Side-chain preferences of an antibody Fv against a YebF-like protein

The target was a YebF-like protein from Enterobacterales: MNKTGLGLAIALLTMAGLSTAAQAQEQRTAKVAQCAGLQPAEVAAQVKRDFLQNRITRWEADKKLLGTATPIAWVSPDAISGKDQVWQVPLRVRGTRLDTTYHVTLNCNSGEITYGAPQ

The starting binder was this antibody Fv: VH: QVQLVQSGAEVKKPGASVKVSCKASGYTFTSSIMHWVRQAPGQGLEWMGRIVPRNGYTKYAPRLQDRVTMTRDTSTSTVYMELSSLRSEDTAVYYCARKTFMTFEPSFYWGQGTTVTVSS VL: DVVMTQSPLSLPVTLGQPASISCKSSQSVTDIGGNSFFNWFQQRPGQSPRRLIYEASNRDSGVPDRFSGSGSGTDFTLKISRVEAEDVGVYYCMQNMHLPLTFGQGTRLEIK

Predicted starting complex, target first:
């Protein structure tokens, strides 16, 4: 991915298609600080902060869909579900053009966070 | 229009179980939370738990967690609440209540209630 | 558990007069971003509860503008600017930041 730098020109056309899809999927999966032991309200705050500070600023398609790089984000703690420190978090996002929901999975043991496509 | 239609009234003896249904319509069933709240005669509201229809995960009030089970059937858009080992203090009106998270103005809509009477 | 304490528990009011109900929570129900997970419900005699206010201050659809909510953190207020006969019932606050969800004891509003 990023560390492999410039690849072969021939592989770039085929690999660019596959690499672009893989990079888009990995860009929706990232690492955050481990968070075992948090309560749902704290999980809500962590997901909201991560989205606003670390994700939407880099997601060009999502910024265009929402109409802003600085949307309002909301997580209802009573809507968070999970077990074994793996949380399912419905993240509501209000842009200037549309409101949408990201279904977020946060693994507090590993620090892995994954955002579903906006729905 | 959003509707939550609950099953009819129940009369039970102590030690029995009751299963109340709540059929949802007028919204996307898997984009919401279903809460169960009960109200004993002349008393306030007591949260029993909630189920997330998208994944079936539940959370129960600690006082009830050993006796309550909540399930859902996404094909019929129905949630169920079962309370076992009934006691006279479980006599109450049982409500399902839906909260959506698909918009910033989430609706919070209550079913009509199901009266459960526990008496010997 | 977050304890929600309402006052007063009984509120007799003359028609056309204002009414005010206080609710205090034992823990903050406002997040770092200032979002309050706090609601007001009305239950008219013989009916299911109905939400009036969500997020501390937003009126639900169809709720008359004589109802207003305010507050943050642990201290919240519901106000009715001019009580009407249809406002008779029990008013409950509820927090949905922490599980279990918890309600206040209820405030019974009656016309004198």
């Amino acid at each position: 991915m990023n560390k492999t730098g410039l690849g072969l020109a021939i592989a770039l056309l085929t690999m660019a298609g596959l690499s672009t899809a893989a990079q888009a999927q990995e860009q929706r999966t990232a690492k955050v600080a481990q968070c075992a032991g948090l309560q749902p309200a704290e999980v809500a705050a962590q997901v909201k902060r991560d989205f606003l500070q670390n994700r939407i600023t880099r997601w060009e398609a999502d910024k265009k869909l929402l109409g802003t790089a600085t949307p309002i984000a909301w997580v209802s703690p009573d809507a968070i579900s999970g077990k074994d420190q793996v949380w399912q978090v419905p993240l509501r996002v209000r842009g200037t053009r549309l409101d949408t929901t990201y279904h977020v999975t946060l693994n507090c043991n590993s620090g892995e966070i994954t955002y579903g496509a906006p729905q | 229009q959003v509707q939550l239609v609950q099953s009819g009234a129940e009369v039970k003896k102590p030690g029995a179980s009751v299963k109340v249904s709540c059929k949802a319509s007028g919204y996307t069933f898997t984009s919401s939370i279903m809460h169960w709240v009960r109200q004993a005669p002349g008393q306030g509201l007591e949260w029993m738990g909630r189920i997330v229809p998208r994944n079936g995960y539940t959370k129960y009030a600690p006082r009830l967690q050993d006796r309550v089970t909540m399930t859902r059937d996404t094909s019929t858009s129905t949630v169920y609440m079962e309370l076992s080992s009934l006691r006279s203090e479980d006599t109450a009106v049982y409500y399902c209540a839906r909260k959506t998270f698909m918009t910033f103005e989430p609706s919070f809509y209550w079913g009509q209630g199901t009266t459960v009477t526990v008496s010997s | 558990d977050v304890v929600m304490t309402q006052s007063p528990l009984s509120l007799p009011v003359t028609l056309g007069q204002p009414a005010s109900i206080s609710c205090k929570s034992s823990q903050s129900v406002t997040d770092i971003g200032g979002n309050s997970f706090f609601n007001w419900f009305q239950q008219r005699p013989g009916q299911s509860p109905r939400r009036l206010i969500y997020e501390a201050s937003n009126r639900d659809s169809g709720v008359p503008d004589r109802f207003s909510g305010s507050g943050s953190g642990t201290d919240f207020t519901l106000k009715i600017s001019r009580v009407e006969a249809e406002d008779v019932g029990v008013y409950y606050c509820m927090q949905n930041m922490h599980l279990p969800l918890t309600f206040g004891q209820g405030t019974r509003l009656e016309i004198k």

In the starting model, the heavy chain covered the target stretch from Ser76 to Lys83, including the acidic Asp78, and reached strands bearing Trp74, Arg92 and His103. The light chain met target Ala41, Lys48, Trp74, Pro77 and Asp78. Every structure and effect here was computed, and none was confirmed by experiment. Residues were numbered sequentially along each chain, and each mutant was compared with the parent sequence, the best design up to that point.

The first mutant changed heavy-chain phenylalanine 104 to aspartate and light-chain leucine 101 to tyrosine, and the modelled interface deteriorated sharply. Phe104, in CDR-H3, had rested against target Ile72, Trp74 and Arg92 through Arg94, while Leu101, in CDR-L3, only grazed target Asp78. The mutant could not be placed with confidence. A small charged group may have replaced the broad ring poorly, but the two mutations were not separated.

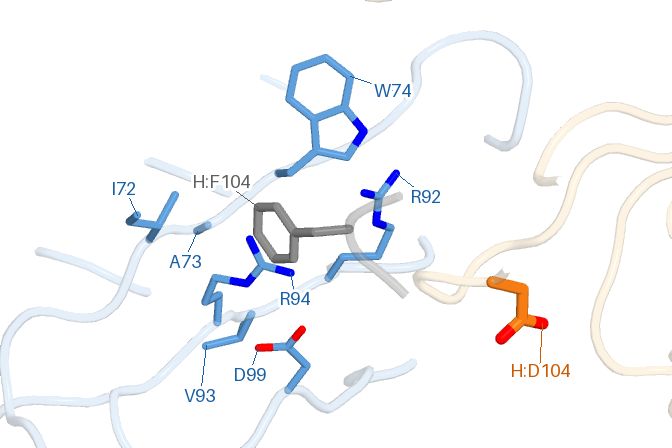
Heavy-chain phenylalanine 104 (gray) to aspartate (orange), overlaid on the parent pose near target Ile72, Trp74 and Arg92 (blue). Here and below, any dashes link polar atoms that lie close in one sampled model; the text counts only contacts that most of the models share.

With heavy-chain isoleucine 33 to leucine and phenylalanine 104 to glycine, the modelled interface again deteriorated greatly. Ile33, in CDR-H1, had touched target Asp78 and Ala79, and glycine removed the Phe104 side chain altogether. No reliable arrangement emerged. Losing that ring was common to both mutants so far, which suggested, without proving, that it mattered.

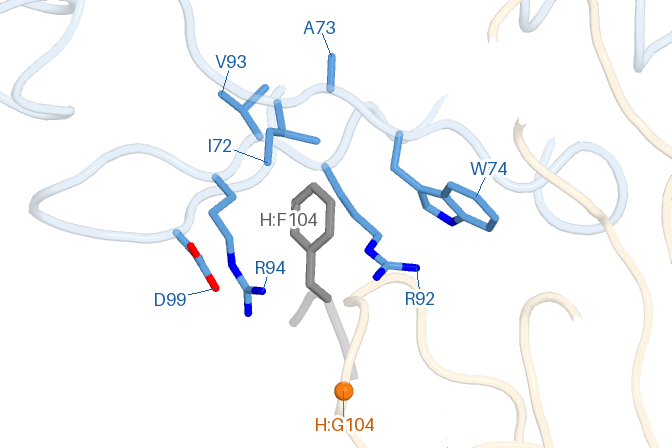
Heavy-chain phenylalanine 104 to glycine, overlaid on the parent pose near target Ile72, Trp74 and Arg94.

Heavy-chain tyrosine 57 to leucine, paired with heavy-chain lysine 99 to glutamate, brought a severe deterioration of the modelled interface. Tyr57, in CDR-H2, had lain along target Ser81, Gly82 and Lys83. Lys99, in CDR-H3, had made a hydrogen bond to target Ser76 and a salt bridge to target Asp78. Glutamate would plausibly repel that aspartate, although the mutant's position was too uncertain to show it.

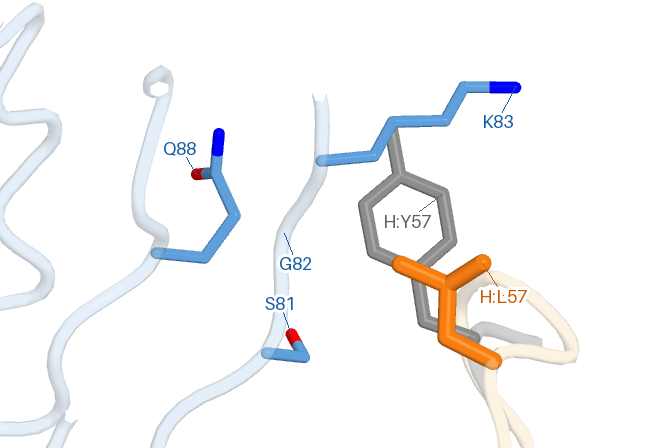
Heavy-chain tyrosine 57 to leucine, with target Ser81, Gly82 and Lys83.

On changing heavy-chain arginine 54 to phenylalanine, the modelled interface deteriorated steeply. This CDR-H2 arginine had leaned on target His103, and the mutant had no dependable placement. A rigid, nonpolar ring perhaps lacked the reach or polarity suited to that spot.

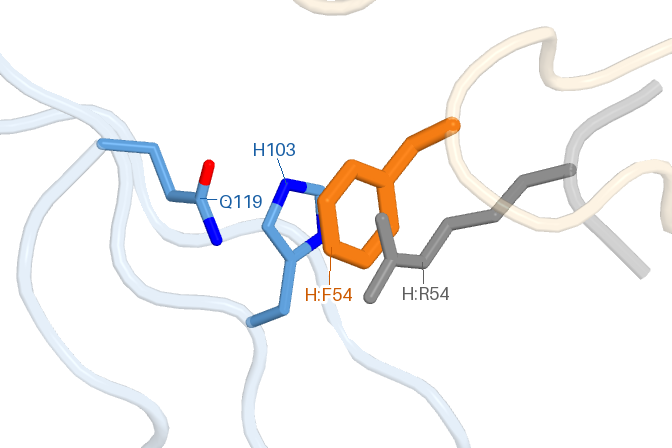
Heavy-chain arginine 54 to phenylalanine, beside target His103 and Gln119.

Light-chain glutamate 55 to tryptophan left the modelled interface essentially unchanged. Both side chains sat against target Trp74 from CDR-L2, so the larger ring apparently added little. The mutation was not kept.

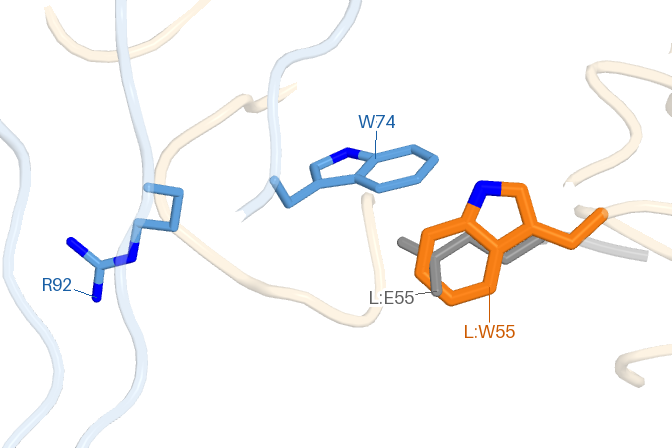
Light-chain glutamate 55 to tryptophan, with target Trp74 and Arg92.

Next came heavy-chain lysine 99 to serine with light-chain asparagine 35 to arginine, and the modelled interface deteriorated. Asn35, in CDR-L1, had contacted target Trp74, and the new contacts could not be read reliably. Serine cannot form the lysine's salt bridge to target Asp78, a likely cost, though the arginine may also have contributed.

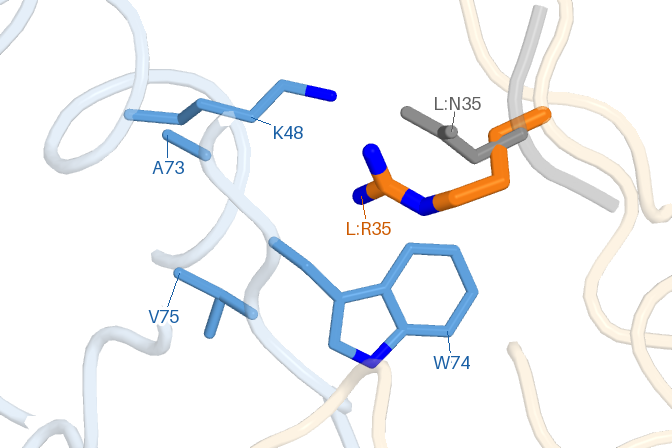
Light-chain asparagine 35 to arginine, overlaid on the parent pose near target Lys48 and Trp74.

Light-chain asparagine 96 to leucine also made the modelled interface deteriorate. This CDR-L3 residue had only brushed target Ser76, Pro77 and Asp78, yet replacing it left the binding geometry in doubt. Such faint contacts explained little, though a polar amide may suit those surroundings better than a hydrocarbon.

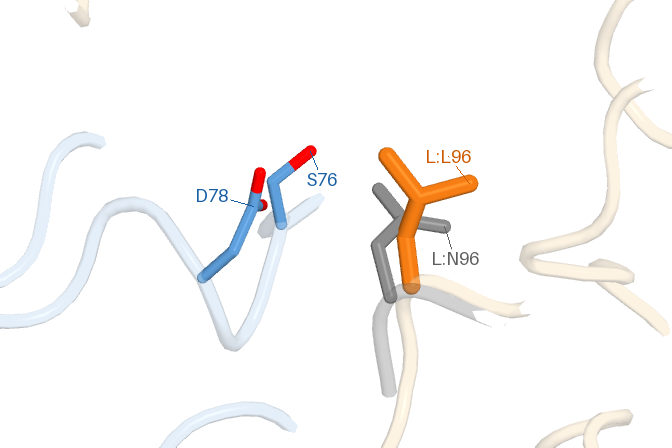
Light-chain asparagine 96 to leucine, near target Ser76 and Asp78.

After heavy-chain arginine 50 to tyrosine, the modelled interface deteriorated drastically. From CDR-H2, Arg50 had hydrogen-bonded to the backbone of target Asp78 and Ile80. Arginine can donate to several carbonyl oxygens at once, which tyrosine's single hydroxyl probably could not reproduce, and the prediction found no convincing fit.

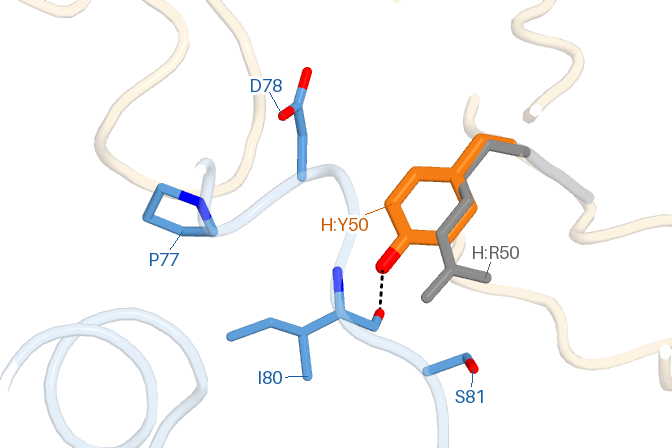
Heavy-chain arginine 50 to tyrosine, with target Asp78 and Ile80.

Light-chain isoleucine 32 to phenylalanine made no appreciable difference to the modelled interface. Neither residue at this CDR-L1 position engaged the target consistently, and the starting design remained the parent sequence.

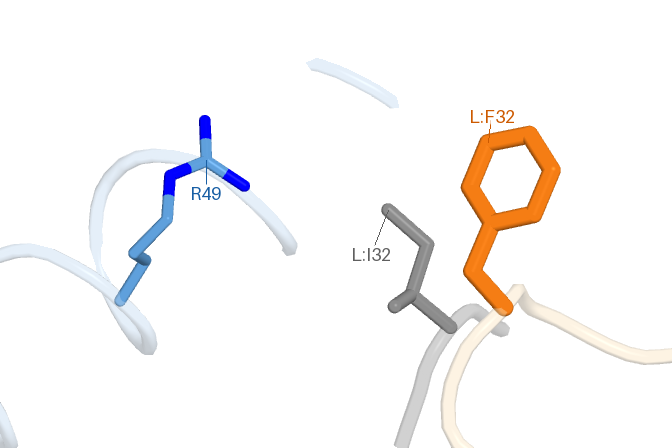
Light-chain isoleucine 32 to phenylalanine, with target Arg49.

With heavy-chain histidine 35 to phenylalanine, the modelled interface improved. The histidine, in CDR-H1, had scarcely reached target Asp78, whereas phenylalanine pressed against it. Light-chain Asn96 gained a hydrogen bond to the same aspartate, light-chain Leu101 closed in on it, and heavy-chain Met102 met target Arg92. In exchange, heavy-chain Phe104 lost contact with target Val93, and light-chain Asp31 lost its salt bridge to target Lys48. A snugger fit around target Asp78 seemed to outweigh those losses. This mutant became the parent sequence.

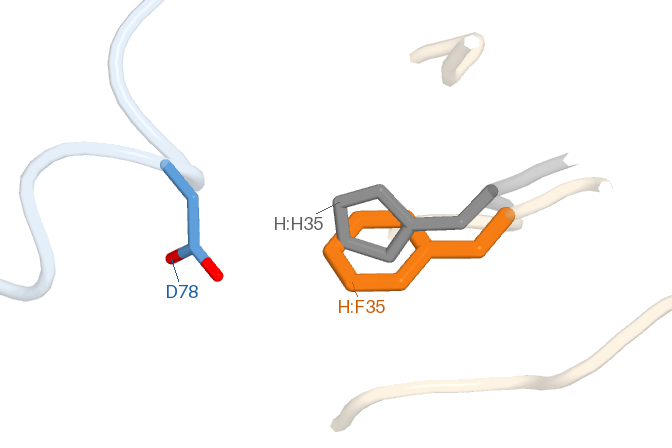
Heavy-chain histidine 35 to phenylalanine, beside target Asp78.

Heavy-chain tyrosine 57 to leucine was then made alone, and the modelled interface deteriorated. The tyrosine had covered target Ser81 and Gly82, while the leucine mutant could not be positioned securely. A flat ring probably lies better than a branched chain over backbone left exposed by such small residues.

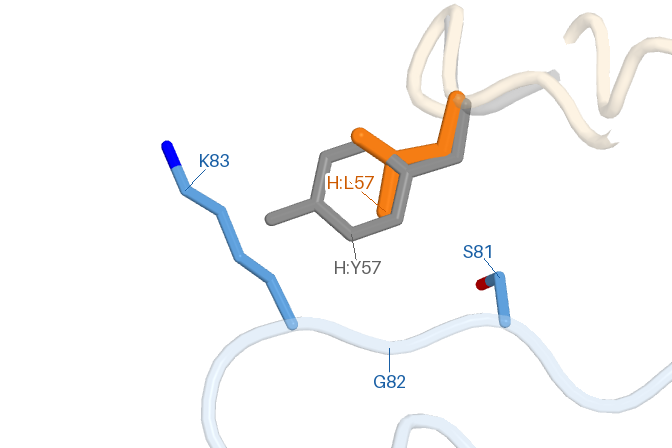
Heavy-chain tyrosine 57 to leucine, near target Ser81, Gly82 and Lys83.

Heavy-chain arginine 54 to asparagine caused a large deterioration in the modelled interface. Arginine had still been touching target His103, and without it the complex was uncertain. Since both an aromatic ring and a short amide had fared badly, length or positive charge seemed to matter more than polarity alone.

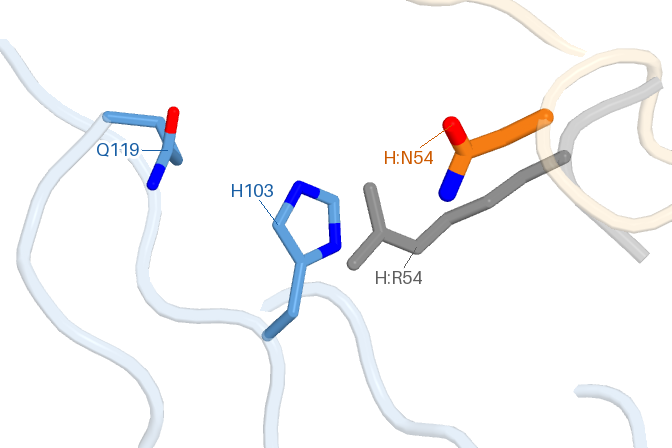
Heavy-chain arginine 54 to asparagine, with target His103 and Gln119.

For heavy-chain lysine 99 to asparagine, the modelled interface deteriorated heavily. The lysine had bonded to target Ser76 and Asp78, and the mutant gave no trustworthy geometry. Here the position was tested by itself, supporting the inference that a long, positive side chain was needed opposite the aspartate.

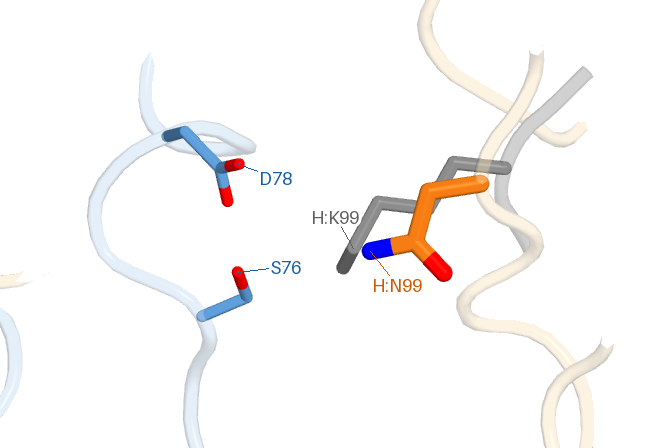
Heavy-chain lysine 99 to asparagine, with target Ser76 and Asp78.

On changing light-chain leucine 99 to phenylalanine, the modelled interface improved greatly. In the parent sequence this CDR-L3 leucine no longer held a consistent contact, but phenylalanine reached both target Pro40 and Asp78. The larger ring appeared to span two parts of the target, and aromatic faces often pair well with proline. The mutation joined heavy-chain Phe35 in the parent sequence.

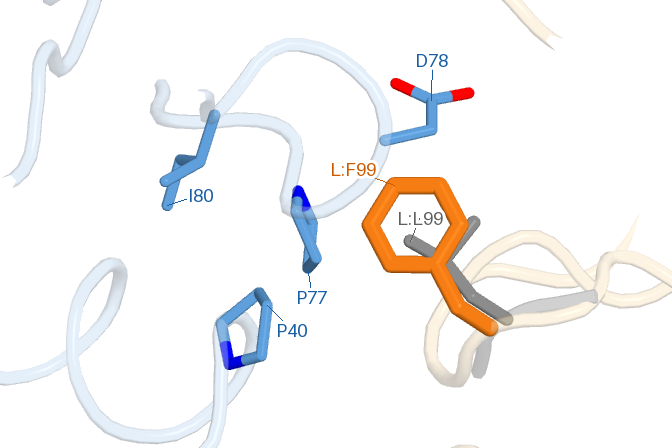
Light-chain leucine 99 to phenylalanine, among target Pro40, Pro77, Asp78 and Ile80.

With heavy-chain threonine 103 to valine, the modelled interface held about level. Valine settled against target Trp74, which the CDR-H3 threonine had only skimmed. Light-chain Asn35 also gained contact with that tryptophan, but light-chain Glu55 lost a hydrogen bond to it. These shifts may have cancelled out, and threonine stayed.

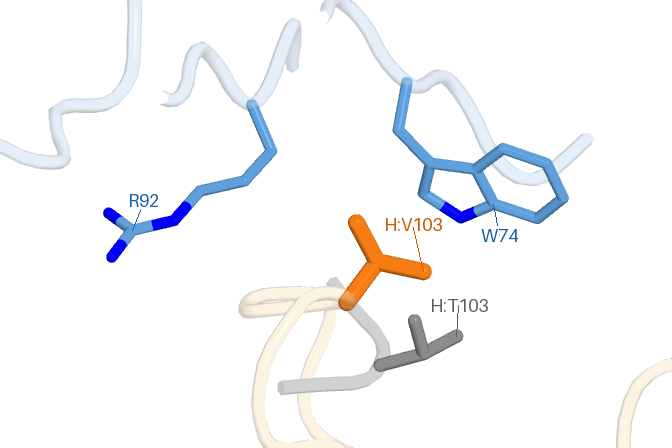
Heavy-chain threonine 103 to valine, near target Trp74 and Arg92.

Combining heavy-chain lysine 99 to threonine with light-chain asparagine 35 to arginine made the modelled interface deteriorate sharply. Threonine kept none of the lysine's contacts with target Ser76 and Asp78, and heavy-chain Phe35 also came away from the aspartate. Light-chain Arg35 lay against target Trp74, whereas the asparagine had just grazed target Lys48, and light-chain Phe37 picked up target Ser76. The added packing apparently could not make up for a looser hold on target Asp78.

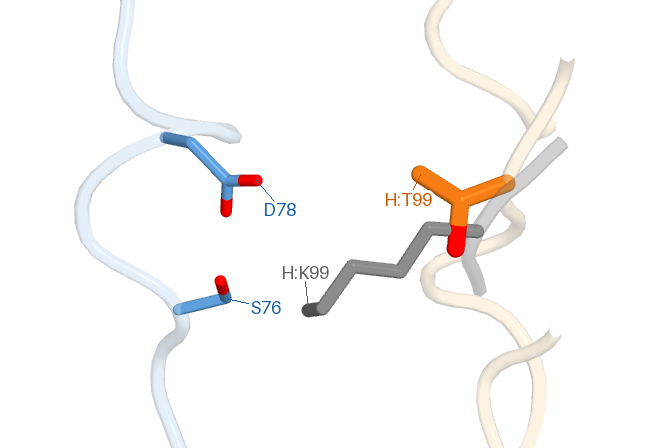
Heavy-chain lysine 99 to threonine, with target Ser76 and Asp78.

When heavy-chain phenylalanine 101 to tyrosine was combined with heavy-chain methionine 102 to aspartate, the modelled interface improved. In CDR-H3, Tyr101 retained target Ala79 and Pro90 while trading target Thr101 and His103 for Arg92. Met102 had by then been making only a glancing contact with that arginine, whereas Asp102 sat against it and formed a salt bridge. Heavy-chain Thr103 and light-chain Asn35 gained contact with target Trp74, and light-chain Glu55 lost its hydrogen bond there. The charge pair was a plausible reason for the gain, but neither mutation was tested alone. Both were kept.

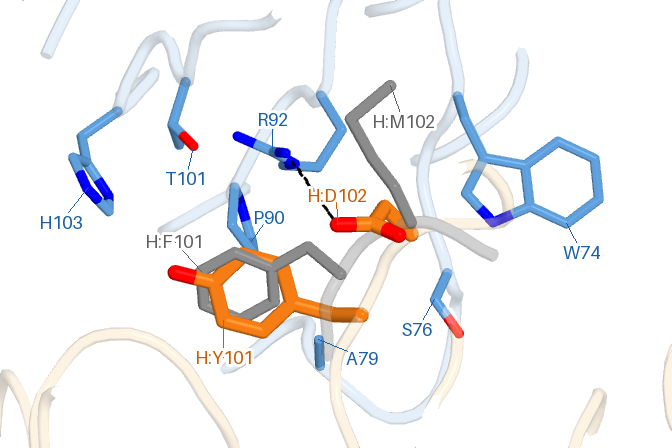
Heavy-chain phenylalanine 101 to tyrosine and methionine 102 to aspartate, with target Ala79, Pro90 and Arg92.

The best design overall therefore carried heavy-chain Phe35, Tyr101 and Asp102 with light-chain Phe99. Its interface was confidently predicted and greatly improved over the start.

Its sequence was: VH: QVQLVQSGAEVKKPGASVKVSCKASGYTFTSSIMFWVRQAPGQGLEWMGRIVPRNGYTKYAPRLQDRVTMTRDTSTSTVYMELSSLRSEDTAVYYCARKTYDTFEPSFYWGQGTTVTVSS VL: DVVMTQSPLSLPVTLGQPASISCKSSQSVTDIGGNSFFNWFQQRPGQSPRRLIYEASNRDSGVPDRFSGSGSGTDFTLKISRVEAEDVGVYYCMQNMHFPLTFGQGTRLEIK

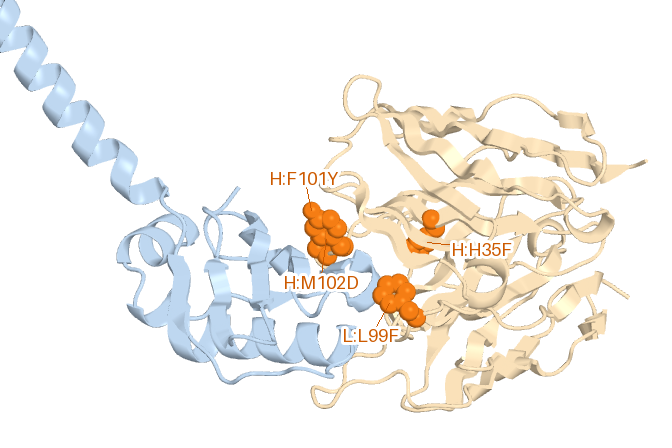
The whole final complex, with the target pale blue, the binder pale orange and side chains differing from the start as orange spheres.

Above all, the predictions favored a binder that enclosed target Asp78. That meant a positive lysine at heavy-chain 99, an arginine at heavy-chain 50 to bond with the backbone, a polar asparagine at light-chain 96, and phenylalanine rings at heavy-chain 35 and light-chain 99. Farther out, they favored a long, positive side chain at heavy-chain 54 beside target His103 and a flat ring at heavy-chain 57 over target Ser81 and Gly82. Near target Arg92, on the evidence of double mutants only, they preferred heavy-chain Tyr101 with the acidic Asp102, and an aromatic ring at heavy-chain 104. Extra bulk at light-chain 32 or 55 and valine at heavy-chain 103 offered no predicted gain. The changes to avoid were those that removed the charge or hydrogen-bond donors around target Asp78, replaced heavy-chain Arg54, or took away the rings at heavy-chain 57 and, probably, 104.